The target was a DinB family protein from Bacteroidota.

Target sequence: MQKQIADRIIFLCDVLPDKFRQIPAADFQTWPQPTKWSQQEILGHLIDSAANNHQRFVRGQIEDTPTVFYQQDQWVNIQAYQQENKDILISLWESYNRHLAHVITQVANENLEKECRGKDGSTVTLAFLIEDYLRHLEHHLHQIIVY

Starting minibinder sequence: SLQEEADAVVKEMLEELKEFGDELIEEAAELVKEGKLTKEIMDEMKKAIDEGAAIILKFVKDNGASDDAKNATMNLKLAIKRKLAWLYQQQQAQ

A model of the two together, with the target as the first chain:
């Protein structure tokens, strides 16, 4: 499971950054509706997702049921991804996800049943969080580009 | 509880901020029709929303309103500012 998820993440990192660089900056920054992120903000949200799941994958193996959640819209706004250099965001997204793929391969099987706590107080296993990370990653990547 | 009473006041304050935000959005939309929504005007409108939200956030802190009240205030501020920025972007694309 961990190797399969990590291999998929590495594949996406191998293919997508060059495709992102080909998107014109004006299109990358366009808001399709007042209530929707631009492609650049979606990429920023994926960096935030990597950061928060980095916390879950590491702390979930160390602490007893750590609480990890965040306010996604507030995070995107405060970091002002819309105003950041596009190439910096693409490079950060790629590098962080390559590292996170490595972290995923290092989660021992006996730690897959360890849990984190979410916003509503419910708990989920590391196994679920690792699978859900990839599902959420590709959900948002499909909002940026066809692949 | 005191938190529930504070939250009820925040709800009323949020309704006032929303009405003010809606008025600014209507003004911005009228300016867009004439190509007169400048970045400076948009930034002044955003600042007014920030100031209104700051008053509510101070009330939340001073009176022990809930995290839900705090987050509702932050999210309303963001939503109004997003609509203003979106109108500016739409004008620039024409």
């Amino acid at each position: 499971m961990q190797k399969q998820i990590a291999d998929r993440i590495i594949f996406l990192c191998d293919v997508l950054p060059d495709k992102f660089r080909q998107i014109p900056a004006a299109d990358f920054q366009t808001w399709p509706q007042p209530t929707k992120w631009s492609q650049q903000e979606i990429l920023g949200h994926l960096i935030d997702s990597a950061a928060n799941n980095h916390q879950r994958f590491v702390r979930g193996q160390i602490e007893d049921t750590p609480t990890v959640f965040y306010q996604q819209d507030q995070w995107v706004n405060i970091q002002a991804y819309q105003q950041e250099n596009k190439d910096i965001l693409i490079s950060l997204w790629e590098s962080y996800n390559r590292h996170l793929a490595h972290v995923i391969t290092q989660v021992a099987n006996e730690n897959l049943e360890k849990e984190c706590r979410g916003k509503d107080g419910s708990t989920v296993t590391l196994a679920f969080l690792i699978e859900d990370y990839l599902r959420h990653l590709e959900h948002h990547l499909h909002q940026i580009i066809v692949y | 509880s005191l938190q529930e009473e504070a939250d009820a006041v925040v709800k009323e304050m949020l309704e006032e901020l929303k009405e003010f935000g809606d008025e600014l959005i209507e003004e911005a939309a009228e300016l867009v029709k004439e190509g007169k929504l400048t970045k400076e005007i948009m930034d002044e409108m955003k600042k007014a929303i920030d100031e209104g939200a700051a008053i509510i956030l101070k009330f939340v802190k001073d009176n022990g309103a809930s995290d839900d009240a705090k987050n509702a205030t932050m999210n309303l501020k963001l939503a109004i500012k997003r609509k203003l920025a979106w109108l500016y972007q739409q004008q620039q694309a024409q």

All structures and outcomes described here were predicted by computation, and none was measured in an experiment.

The first mutant carried p.Gln89Ala, in helix 3 of the binder, and the substitution was predicted to be damaging. In the starting design, Gln89 had hydrogen-bonded to the backbone of target Gln29 and Trp31 while resting against Thr30 and Trp31. An alanine methyl group has neither the reach nor the polar atoms to do this, and the mutant could not be placed on the target with confidence. The amide probably helped fasten the helix to this stretch of target backbone. The starting design remained the parent, the best design so far and the basis for the next mutant.

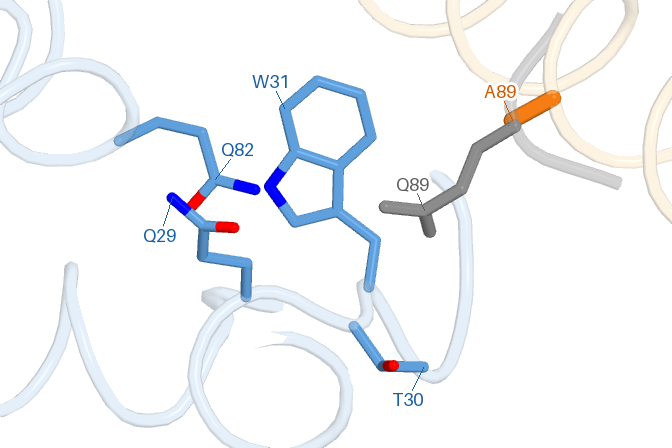
The p.Gln89Ala site, with the old side chain in gray, the new one in orange, and target Gln29, Thr30, Trp31 and Gln82 in blue. These views use one predicted model apiece and draw its polar contacts as dashes; only those that persist from model to model count as bonds in the text.

The predicted effect of p.Arg82Asp, also in helix 3, was negative. Binder Arg82 had formed a salt bridge with target Glu41 and lain against target Trp31 and Pro34. With aspartate, no reliable binding mode emerged. A short acidic side chain would give up that packing and could repel the glutamate, which plausibly accounted for the result.

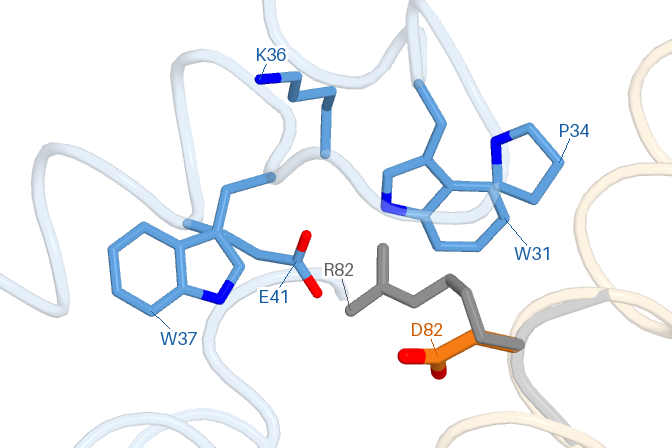
The p.Arg82Asp mutant laid onto the parent's pose, with target Trp31, Pro34, Lys36, Trp37 and Glu41.

One helical turn along, p.Trp86Ala was inferior to the parent by the score. The binder's indole had covered Trp31, Gln33 and Pro34 in a target loop, and without it the position of the binder became uncertain. Proline and aromatic rings make good partners for a broad, flat side chain, and alanine presumably left too much of that surface bare.

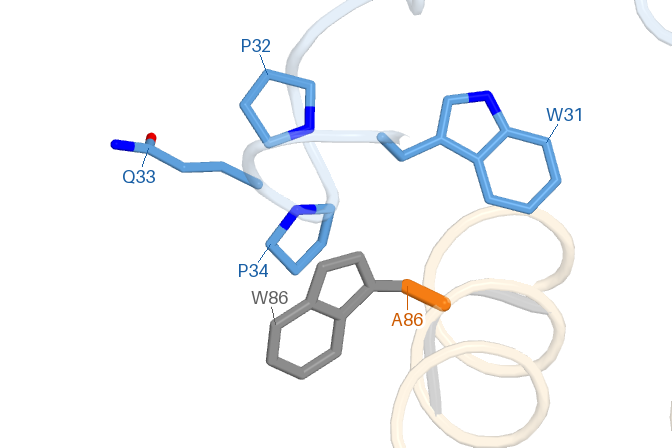
The p.Trp86Ala mutant superimposed on the parent's pose, beside target Trp31, Pro32, Gln33 and Pro34.

The next mutant combined p.Arg82Phe with p.Trp86Met and was predicted to be damaging. It gave no dependable complex from which to read new contacts. Phenylalanine could not reproduce the salt bridge to target Glu41, and a flexible methionine offered the target loop less surface than the indole had. Either loss, or both, could have been responsible.

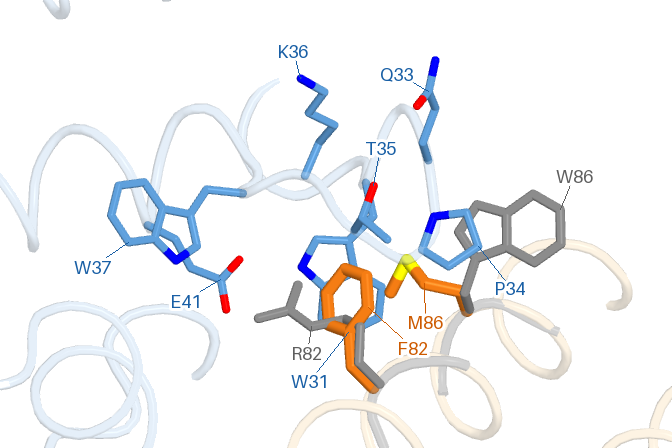
The p.Arg82Phe and p.Trp86Met substitutions laid onto the parent's pose, with target residues including Trp31, Gln33, Pro34 and Glu41.

The substitution p.Lys83Tyr, in helix 3, was predicted to be advantageous. Lysine had only grazed target Pro34, whereas tyrosine settled against it, although binder Arg82 lost its packing with target Trp31 and Pro34. An aromatic face against a proline ring is a favorable arrangement, and it seemed to outweigh that loss. This mutant became the parent, and Tyr83 was carried forward.

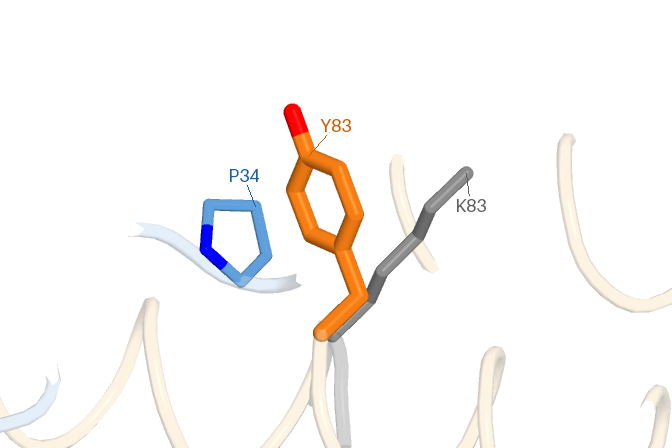
The p.Lys83Tyr substitution beside target Pro34.

On that background, p.Trp86Tyr had a strongly negative predicted effect. In this parent, Trp86 had donated a hydrogen bond to the backbone of target Trp31 as well as contacting Trp31, Gln33 and Pro34. The tyrosine mutant had no convincing placement. Taken with the alanine result, this suggested that the site needed the particular size and shape of the indole, and perhaps its NH, more than aromatic character in general. Tryptophan was retained.

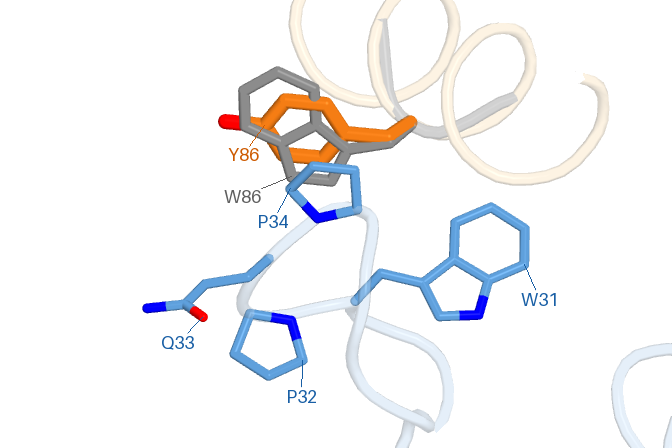
The p.Trp86Tyr mutant overlaid on the parent's pose, with target Trp31, Pro32, Gln33 and Pro34.

A mutant pairing p.Ile41Glu in helix 2 with p.Lys70His in helix 3 was superior by the score. Neither binder position made a persistent contact with the target, before or after. Elsewhere, binder Arg82 gained a hydrogen bond and packing with target Asn77. The effect may therefore have been indirect, but the contacts did not show how it arose or which substitution mattered. Both passed into the new parent.

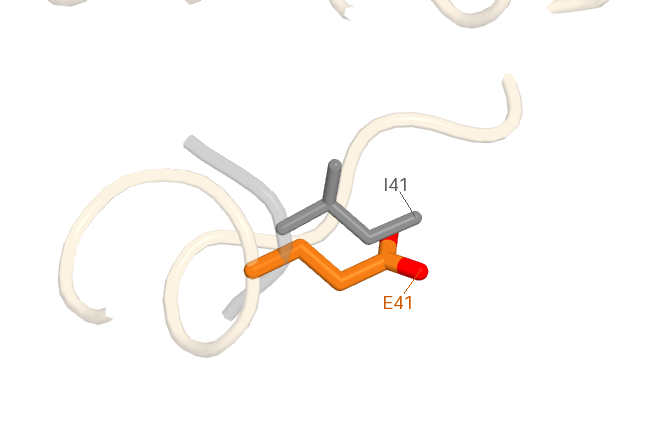
The p.Ile41Glu site on the binder, with no target residue close enough to be drawn.

The substitution p.Arg82Asn was predicted to be severely damaging. By now the arginine had been making the salt bridge to target Glu41, hydrogen-bonding to the backbone of target Lys36, and both bonding to and touching target Asn77. Asparagine is polar but short and uncharged, and it left the complex poorly defined. Along with the aspartate and phenylalanine mutants, this pointed to a need for arginine's reach, positive charge and hydrogen-bond donors.

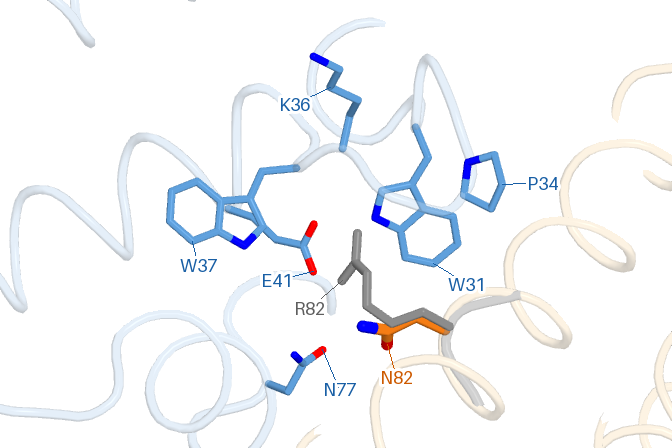
The p.Arg82Asn mutant laid onto the parent's pose, with target Trp31, Pro34, Lys36, Trp37, Glu41 and Asn77.

Introducing p.Leu78Trp and p.Gln89Phe together in helix 3 gave a mutant that was inferior by the score. Binder Leu78 had touched target Gln74 and Asn77, while tryptophan touched target Asn77 and Ile78. Phe89 lay against target Thr30 and Trp31 but could not make the glutamine's hydrogen bonds to the backbone. Binder Asn75 also lost its hydrogen bond to target Gln74, and binder Arg82 its packing with target Asn77. The missing polar contacts were a plausible cause, though the cost could not be divided between the substitutions, and neither was kept.

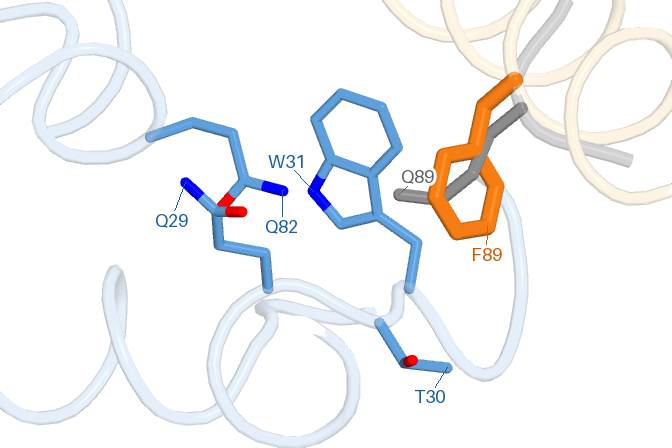
The p.Gln89Phe substitution with target Gln29, Thr30, Trp31 and Gln82.

For p.Leu78Phe alone, the predicted effect was positive. Phenylalanine preserved the leucine's contacts with target Gln74 and Asn77 and extended to target Ile78. The ring appeared to be well sized to span this face of the target helix, reaching the hydrophobic isoleucine without leaving Gln74 as tryptophan had in the double mutant. Phe78 joined Glu41, His70 and Tyr83 in the parent.

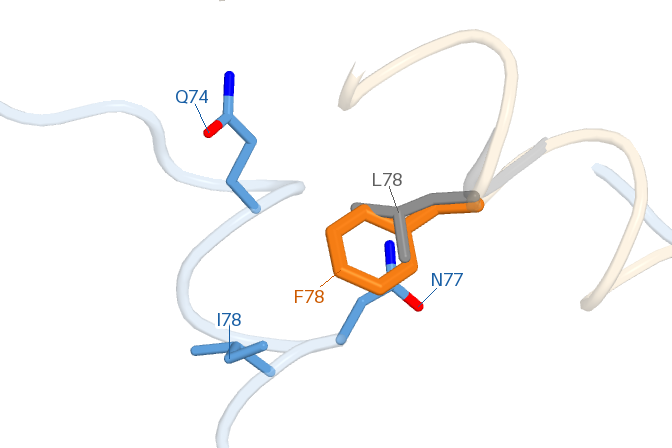
The p.Leu78Phe substitution with target Gln74, Asn77 and Ile78.

The combination of p.Asn71Asp and p.Phe78Asn, both in helix 3, was far inferior by the score. Binder Asn71 had leaned on target Gln71 and hydrogen-bonded to target Gln74. Aspartate kept these interactions and added a hydrogen bond to Gln71. Binder Asn78, however, reached only target Asn77, losing Gln74 and Ile78. The reduced packing looked the likelier cause, but a penalty from the new negative charge could not be excluded.

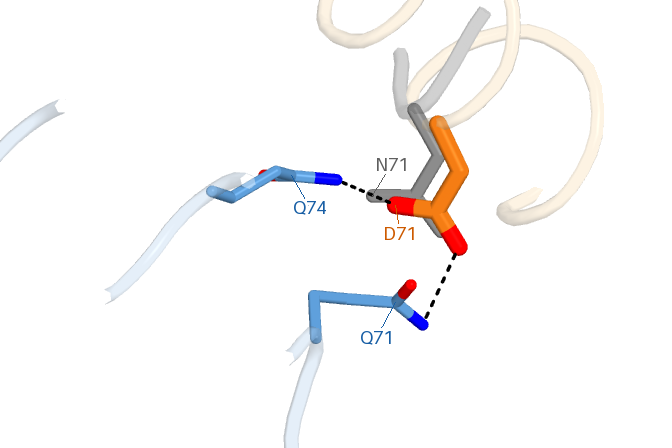
The p.Asn71Asp substitution with target Gln71 and Gln74.

Between those positions on helix 3, p.Met74Asp was predicted to be damaging. Methionine had rested against target Gln74, and aspartate maintained that contact while adding a hydrogen bond. Binder Asn71 gained packing with the same glutamine, but binder Phe78 lost it. The new bond may not have repaid the cost of stripping water from a carboxylate and loosening the aromatic contact. Methionine stayed in the parent.

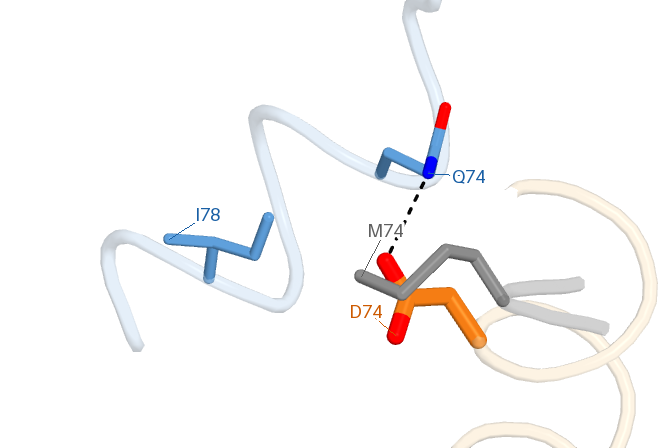
The p.Met74Asp substitution with target Gln74 and Ile78.

With p.Asn71Tyr, the predicted effect was strongly negative. Tyrosine still touched target Gln71, but the hydrogen bond to target Gln74 disappeared, and binder Met74 and Phe78 both lost contact with that glutamine. A small polar side chain at binder position 71 probably helped hold Gln74 where its neighbors could close around it, an arrangement the bulky ring seemed to disrupt.

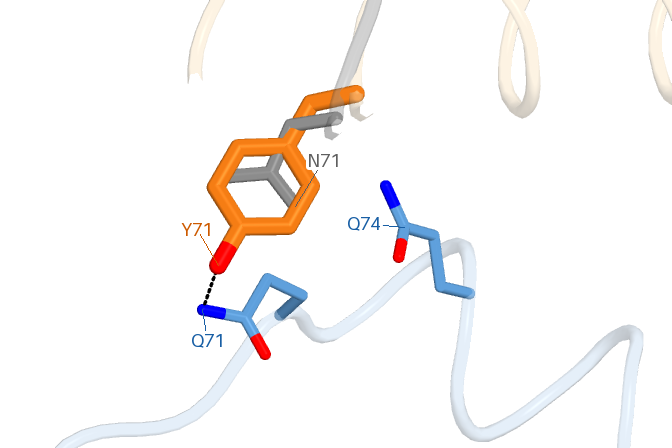
The p.Asn71Tyr substitution beside target Gln71 and Gln74.

The mutant carrying p.Phe78His was markedly inferior by the score. Histidine remained against target Asn77 and Ile78 and formed a hydrogen bond to Asn77, but it no longer contacted target Gln74. A smaller, more polar ring apparently made a poorer cover for this patch. As at binder position 74, an added hydrogen bond did not translate into a better design.

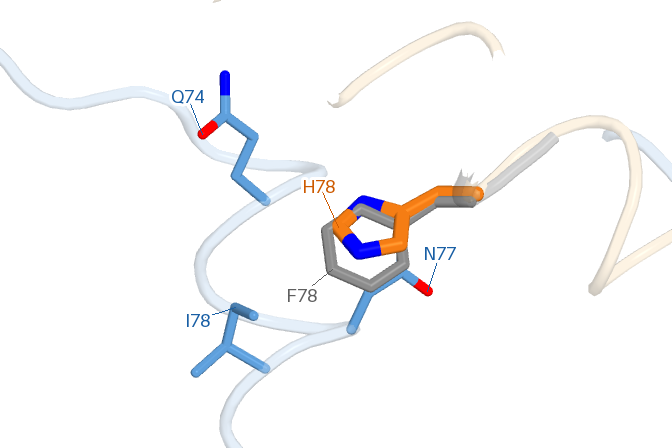
The p.Phe78His substitution with target Gln74, Asn77 and Ile78.

At the same position, p.Phe78Val was predicted to be highly damaging. Valine touched target Asn77 but fell short of Gln74 and Ile78. Farther along the helix, binder Arg82 lost its hydrogen bond to target Asn77, and binder Gln89 its contact with target Thr30. Hydrophobicity alone therefore seemed insufficient without reach, and valine's modest helix propensity may have added to the cost. Phenylalanine was retained.

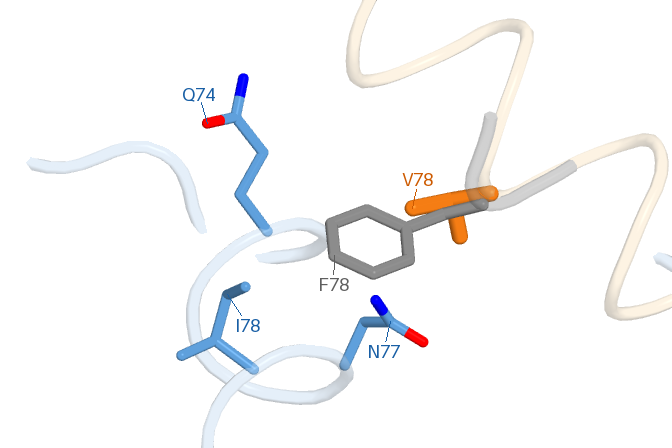
The p.Phe78Val substitution beside target Gln74, Asn77 and Ile78.

Together, p.Gln3Asn in helix 1 and p.Gly52Ala in helix 2 were predicted to be tolerated, leaving the design about level with its parent. Neither binder position had a lasting contact with the target in either form, which was consistent with the neutral result. The pair was not carried forward.

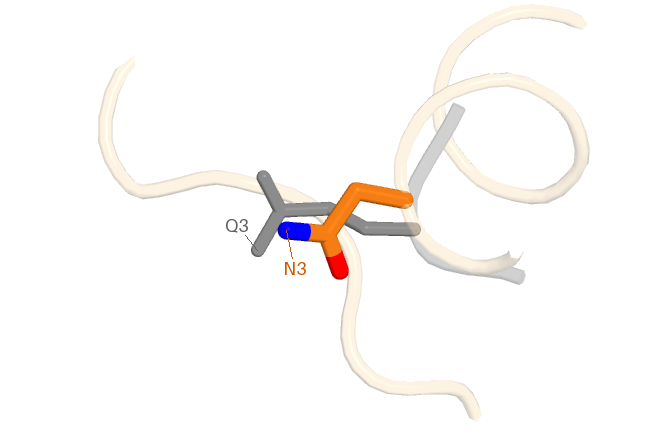
The p.Gln3Asn site on the binder, with no target residue near enough to be drawn.

The best design overall thus carried p.Ile41Glu, p.Lys70His, p.Leu78Phe and p.Lys83Tyr. It was far superior to the starting design by the score, and its interface was predicted with confidence.

Final sequence: SLQEEADAVVKEMLEELKEFGDELIEEAAELVKEGKLTKEEMDEMKKAIDEGAAIILKFVKDNGASDDAHNATMNLKFAIKRYLAWLYQQQQAQ

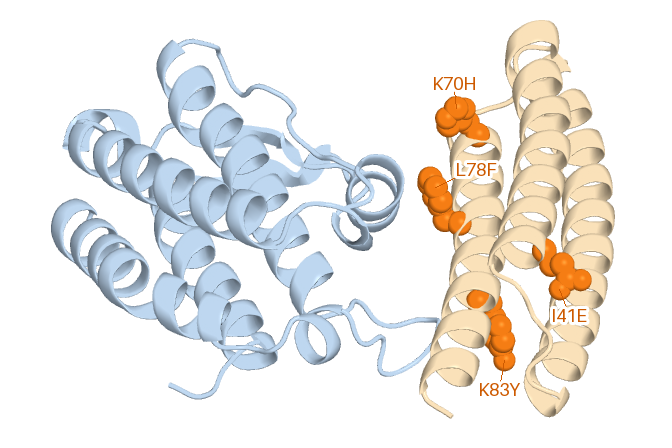
The whole final complex, with the target in pale blue, the binder in pale orange and the side chains that differ from the start as orange spheres.

In sum, the predictions favored a binder that presented helix 3 to both the target loop around Trp31 and Pro34 and the target helix bearing Gln74, Asn77 and Ile78. On the loop side, they favored glutamine at binder position 89 to hydrogen-bond to the backbone, tryptophan at 86 to cover the loop, and tyrosine at 83 against Pro34. In the middle, they favored arginine at 82, long enough to link target Glu41, Asn77 and the Lys36 backbone. Against the target helix, the preferred binder residues were Phe78, a nonpolar ring spanning the patch, with Met74 and the small amide of Asn71 gathered around target Gln74. Binder Ala85 touched target Trp31 and binder Asn75 hydrogen-bonded to target Gln74, but neither was varied. Binder Glu41 and His70 were favored as a pair, for reasons that remained unclear.

The predictions disfavored shortening or reversing the charge of binder Arg82, shrinking Trp86 even to another aromatic, removing the amide of Gln89, and placing a bulky ring at position 71. They also went against small or polar residues at binder position 78 and aspartate at 74, where nonpolar packing appeared to be worth more than an extra hydrogen bond.